# Designing a nanobody against a Microbacteriaceae cupin protein

The target is an (S)-ureidoglycine aminohydrolase cupin domain-containing protein from Microbacteriaceae.

Target sequence: MSELLPAGTNAAVRATETGIELEAVPTADVVAGDPRQGIAELGTIGDCEAGIWELREGTTTDTEVDELFVVLSGGATIELLDGPGVEAGTVFEVAAGDVMRLVAGTRTKWTVPDHIRKVYLSEQ

Starting nanobody, numbered sequentially along the chain: EVQLVESGGGLVQAGESLRLSCAASGSISFFRRIGWYRQPPGKQREGVAAILRYEVFIYAESVKGRFAISKANAKNTVYLQMNSLRPEDTAVYYCKVSQRGKEYWGQGTQVTVSS

All structures and effects on binding described here are computed predictions, not laboratory measurements.

## The CDR loops and the target's strands

Q: Do R32H, L52K and Y54N together leave the starting binder's predicted affinity intact?

A: No, it drops sharply. Originally, binder Arg32 contacts target Val65, Glu123 and Gln124, Leu52 rests on target Ile39 and Glu41, and Tyr54 lies against target Trp53. The mutant cannot be placed reliably, so no single mutation can be blamed. The starting design remains the baseline, meaning the best design so far.

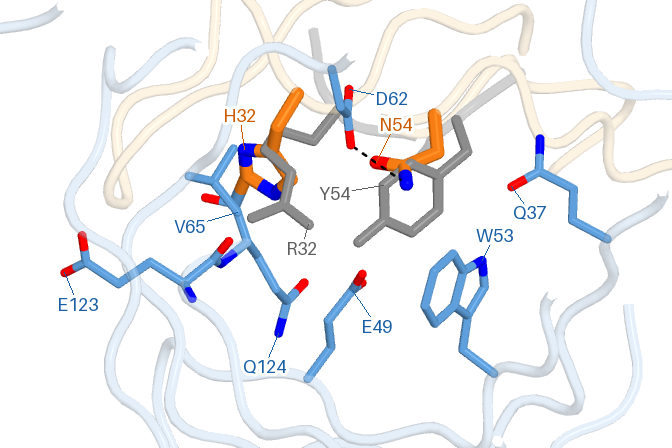
Y54N and R32H, with old side chains gray, new ones orange, and target residues including Trp53, Asp62 and Val65 blue. Dashes in these pictures mark polar contacts in a single prediction; a bond that most other predictions lack is treated as absent in the text.

Q: In which direction do L52E and Q99L move predicted binding?

A: Steeply downward. No dependable complex emerges. Binder Gln99 only grazes target Gln124, so the likelier culprit is L52E, which would put a negative charge beside the target's hydrophobic Ile39 and acidic Glu41.

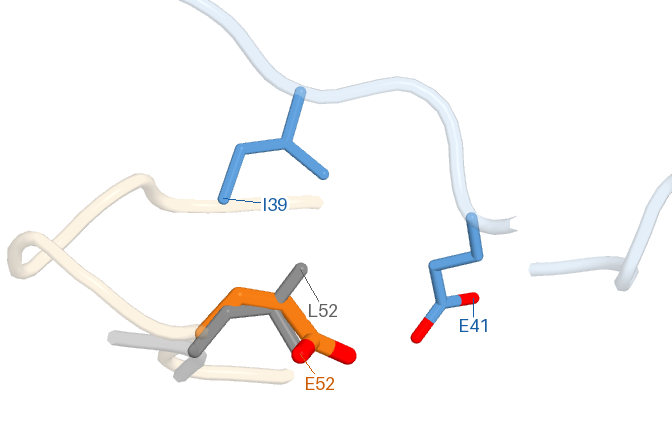
L52E beside target Ile39 and Glu41.

Q: Is F57R with I58L favourable or unfavourable for modelled binding?

A: Favourable, and this mutant becomes the baseline. Binder position 57 keeps its backbone hydrogen bond to target Glu23, and position 58 still touches target Met1 and Glu41. Binder Glu55 gains contact with target Pro26, while binder Tyr37 leaves Met1. Arginine may suit the acidic surroundings, but the contacts offer no clear explanation.

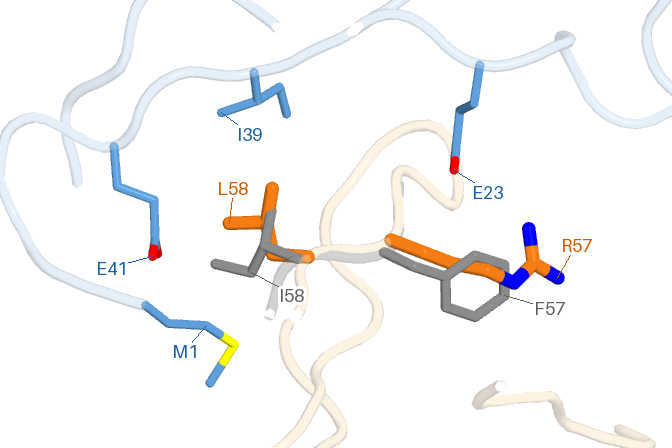
I58L and F57R with target Met1, Glu23, Ile39 and Glu41.

## Around target Asp62, Val65 and Ile39

Q: Would R53K with Y54K be expected to bind any differently from the baseline?

A: Yes, more strongly, and both mutations carry forward. Like the tyrosine, binder Lys54 contacts target Gln37 and Trp53, but it adds salt bridges to Asp62 and Glu64. Binder Lys53 keeps the arginine's bridge to target Glu67, loses that to Glu64 and touches Ile39. Matching this acidic patch with an extra positive charge plausibly helps, though neither mutation is tested alone.

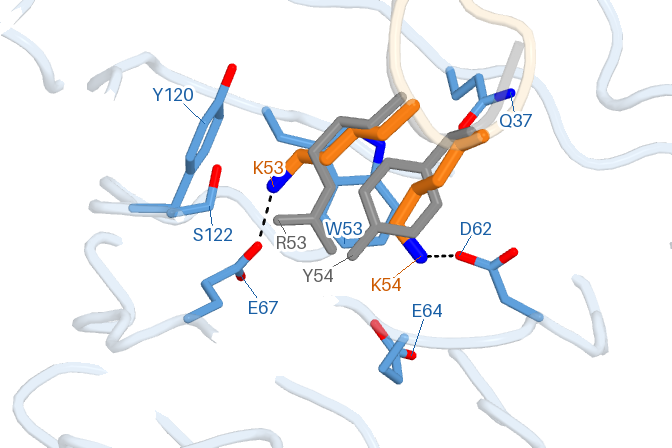
Y54K and R53K among target Trp53, Asp62, Glu64 and Glu67.

Q: Is R32K with Y59K a gain, a loss or neutral for predicted binding?

A: A large loss. In the baseline, binder Arg32 lies against target Val65 and Gln124, and binder Tyr59 shares a backbone hydrogen bond with target Met1. The mutant has no trustworthy placement, leaving the cause unresolved.

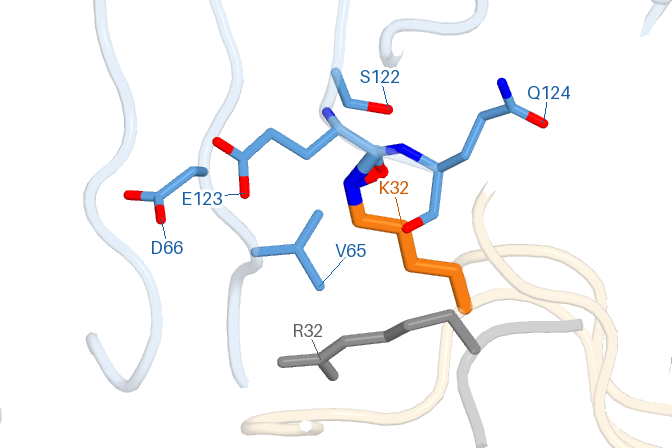
R32K near target Val65, Glu123 and Gln124.

Q: Do L52D and Y59K make computed binding better or worse?

A: Far worse, and the model finds no convincing arrangement. Aspartate seems a poor substitute for binder Leu52 against target Ile39 and Glu41. However, Y59K also appears in the preceding mutant and could contribute to both losses.

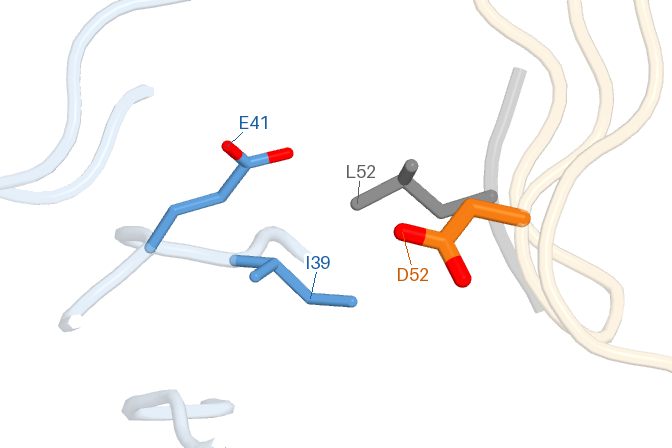
L52D next to target Ile39 and Glu41.

Q: Do L52M and E55G leave predicted affinity unchanged?

A: No, it increases, making this the new baseline. Binder Met52 keeps leucine's contact with target Ile39 but not Glu41, and Gly55 largely gives up the packing against target Pro26. Binder Arg32 gains salt bridges to target Glu49 and Glu67, while binder Lys53 loses its bridge to Glu67. The more flexible methionine and glycine may let the loops settle differently.

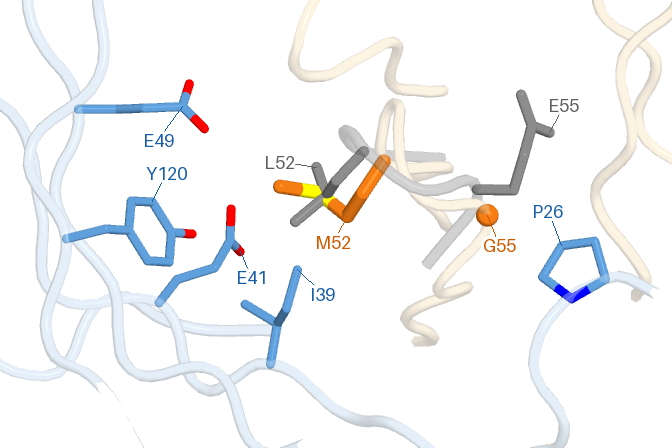
L52M and E55G with target Pro26, Ile39, Glu41 and Glu49.

## The target's chain ends and Glu23

Q: Which way does modelled binding move with L58K and R100G?

A: Downward, so the baseline stays. Binder Lys58 still touches target Met1 and adds a hydrogen bond to the Ile39 backbone, but loses leucine's packing against Glu41. Binder Gly100 lacks arginine's contact with target Asp47. Either lost contact could matter.

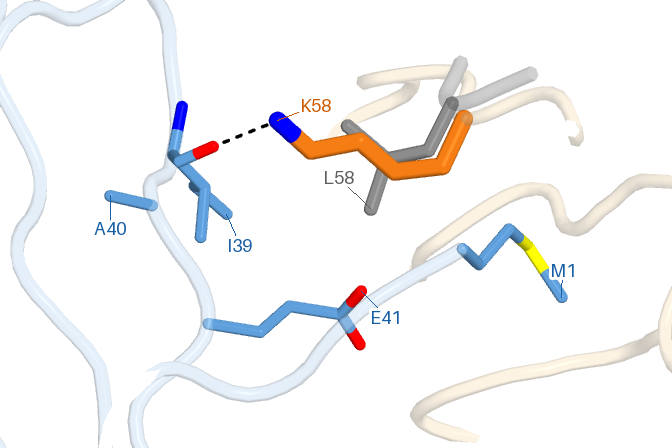
L58K beside target Met1, Ile39, Ala40 and Glu41.

Q: Are R57Y and Y59M predicted to be favourable or unfavourable for binding?

A: Strongly unfavourable. In this baseline, binder Arg57 holds target Glu23 through both a salt bridge and a backbone hydrogen bond, whereas tyrosine scarcely reaches it. Binder position 59 only brushes target Met1 before and after, so losing Glu23 is the likelier explanation.

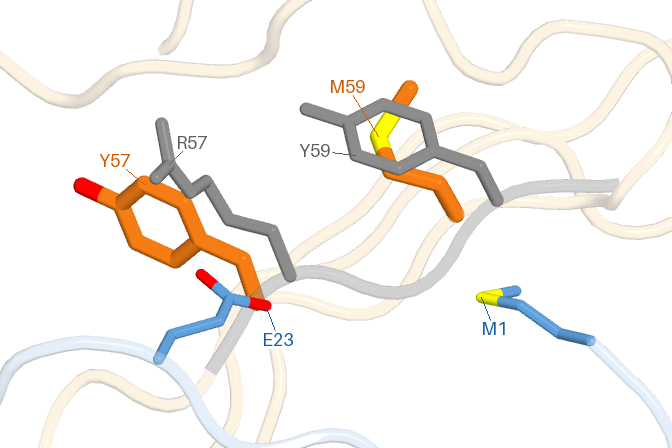
R57Y and Y59M near target Met1 and Glu23.

Q: Would Y59R with R100K bind any differently in the model?

A: Yes, more weakly. Binder Arg59 gains a salt bridge to target Glu23, and position 100 trades contact with target Asp47 for a backbone hydrogen bond with Gln124. Meanwhile, binder Arg32 loses its bridges to target Glu49 and Glu67, which may outweigh the additions.

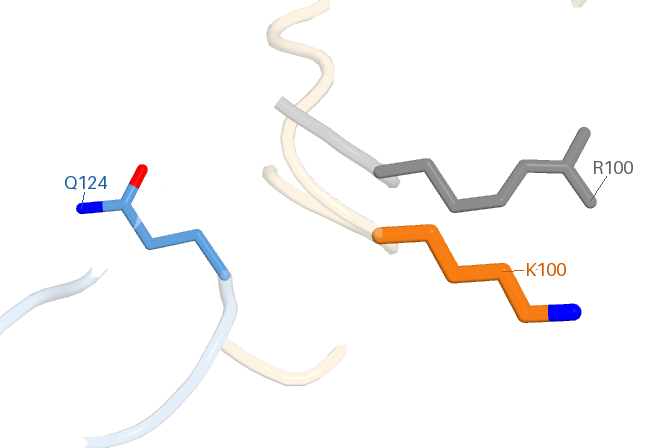
R100K near target Gln124, with the old binder laid onto the new pose.

Q: Do M52L and L58F amount to a gain, a loss or no change in computed binding?

A: A loss. Binder position 52 still meets target Ile39, and Phe58 adds Ile39 to leucine's contacts with target Met1 and Glu41. Yet binder Arg32 loses target Glu67 and Tyr120. The bulkier ring may shift the binder, but its effect cannot be separated from the return to Leu52.

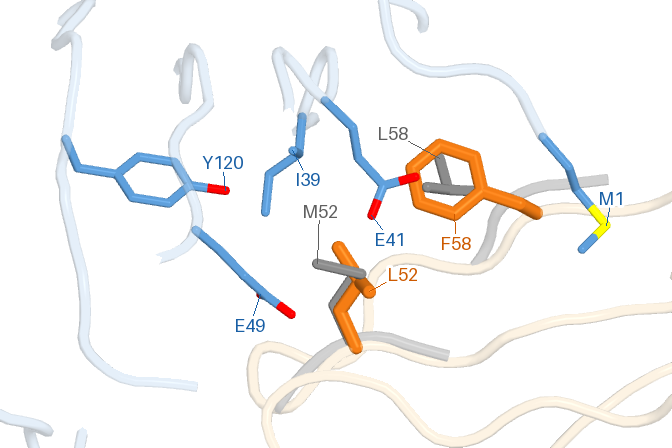
L58F and M52L among target Met1, Ile39, Glu41 and Tyr120.

## The CDR2 tip and its flanking contacts

Q: Does predicted affinity stay intact with R33Y, K54R and R57K?

A: No, it falls steeply. Binder Tyr33 loses arginine's salt bridge to target Glu41, and Lys57 keeps only the backbone bond to target Glu23. Binder Arg54 retains the bridge to target Asp62 and adds hydrogen bonds to Gln37 and Thr60. With binder Arg32 also losing its bridges, poorer charge pairing probably dominates.

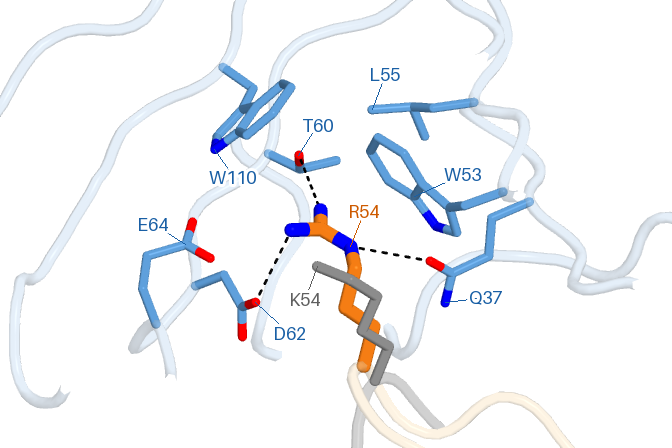
K54R among target Gln37, Trp53, Thr60 and Asp62.

Q: In what direction do K54F and Y59F shift expected binding?

A: Sharply downward, and the binder's placement becomes uncertain. Phenylalanine cannot reproduce the salt bridge from binder Lys54 to target Asp62, or the original tyrosine's hydrogen bond to target Lys118. Since binder Tyr59 hardly touches the target, K54F is the stronger suspect.

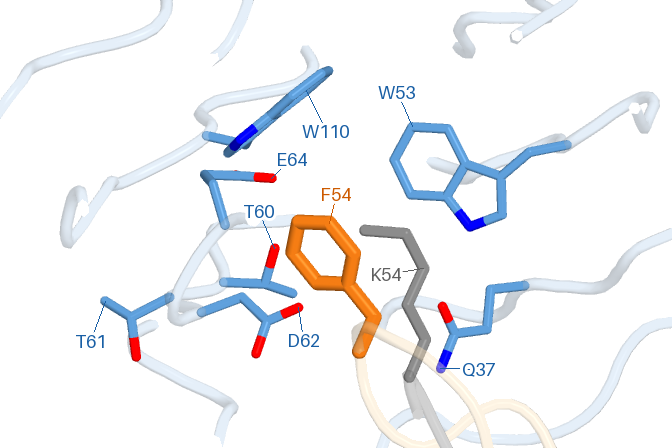
K54F with target Gln37, Trp53, Asp62 and Glu64.

Q: Is K53S with V56K favourable or unfavourable for computed binding?

A: Very unfavourable, with no reliable complex to inspect. Serine would remove the bridge from binder Lys53 to target Asp62. V56K puts a long, charged side chain where valine fits against target Gln37, Gly38 and Ile39. Either could be disruptive.

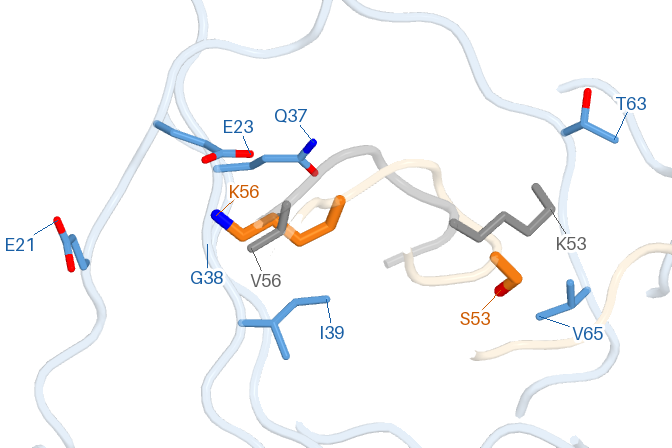
V56K and K53S near target Gln37, Gly38, Ile39, Thr63 and Val65.

Q: Would a mutant with R32N, K53R and S98H be predicted to bind differently from the baseline?

A: Yes, more strongly, and all three are kept. Binder His98 nestles against target Gln124 and hydrogen-bonds to it, where serine made little contact. Binder Arg53 preserves lysine's contacts with target Asp62, Thr63 and Val65. Binder Asn32 exchanges arginine's packing and salt bridges for a hydrogen bond to the target's Glu123 backbone, so those bridges are dispensable here. A better fit at the target's C-terminus may explain the gain.

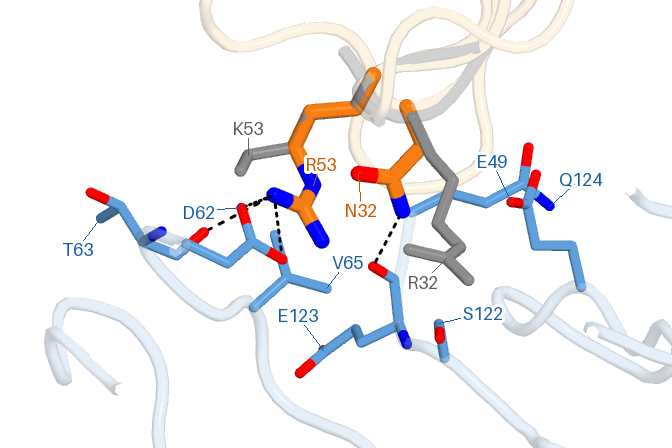
R32N and K53R with target Glu49, Asp62, Val65 and Glu123.

Q: Is modelled binding better or worse with M52N and R57Q?

A: Much worse, and no credible pose results. Asparagine is shorter and more polar than binder Met52, which rests on target Ile39, and glutamine lacks the charge that pairs binder Arg57 with target Glu23. Both changes may contribute.

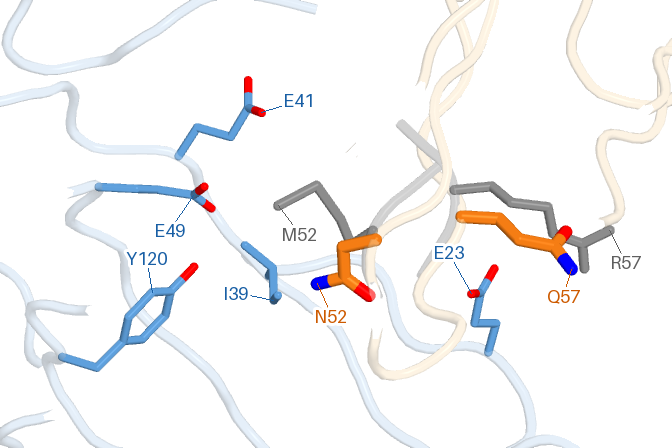
M52N and R57Q near target Glu23, Ile39 and Glu41.

## The whole interface

The best design carries R32N, L52M, Y54K, E55G, F57R, I58L and S98H, with position 53 back to arginine. Its interface is confidently modelled, and it is predicted to bind far better than the start.

Final sequence: EVQLVESGGGLVQAGESLRLSCAASGSISFFNRIGWYRQPPGKQREGVAAIMRKGVRLYAESVKGRFAISKANAKNTVYLQMNSLRPEDTAVYYCKVHQRGKEYWGQGTQVTVSS

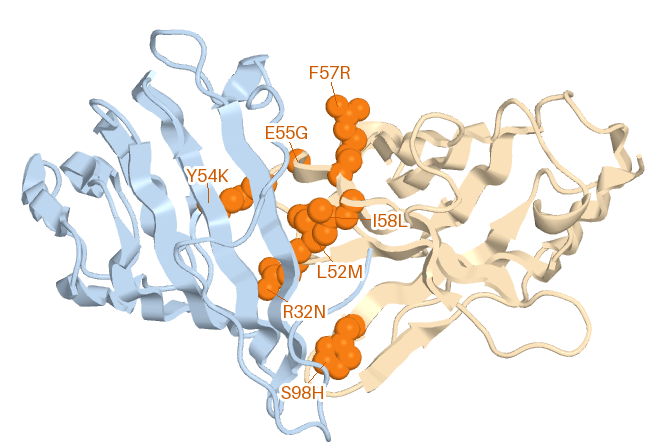
The final complex, with the target pale blue, the binder pale orange and side chains that differ from the start as orange spheres.

The predictions favour an interface carried mainly by CDR2, with positive side chains facing the target's acids: binder Arg53 and Lys54 at Asp62 and Arg57 at Glu23, supported by Arg33 at Glu41 and Lys64 at Glu21. They also favour hydrophobic binder residues Met52, Val56 and Leu58 along the target strand from Gln37 to Glu41, and hydrogen-bonding Asn32 and His98 at target Glu123 and Gln124.

Because the mutations come in combinations, individual preferences remain inferences. The predictions argue against charged or small polar residues at binder position 52, asparagine or phenylalanine at 54, and lysine or phenylalanine at 58. They also discourage lysine at 56 or 59, and giving up the salt bridges at 33, 53 and 57.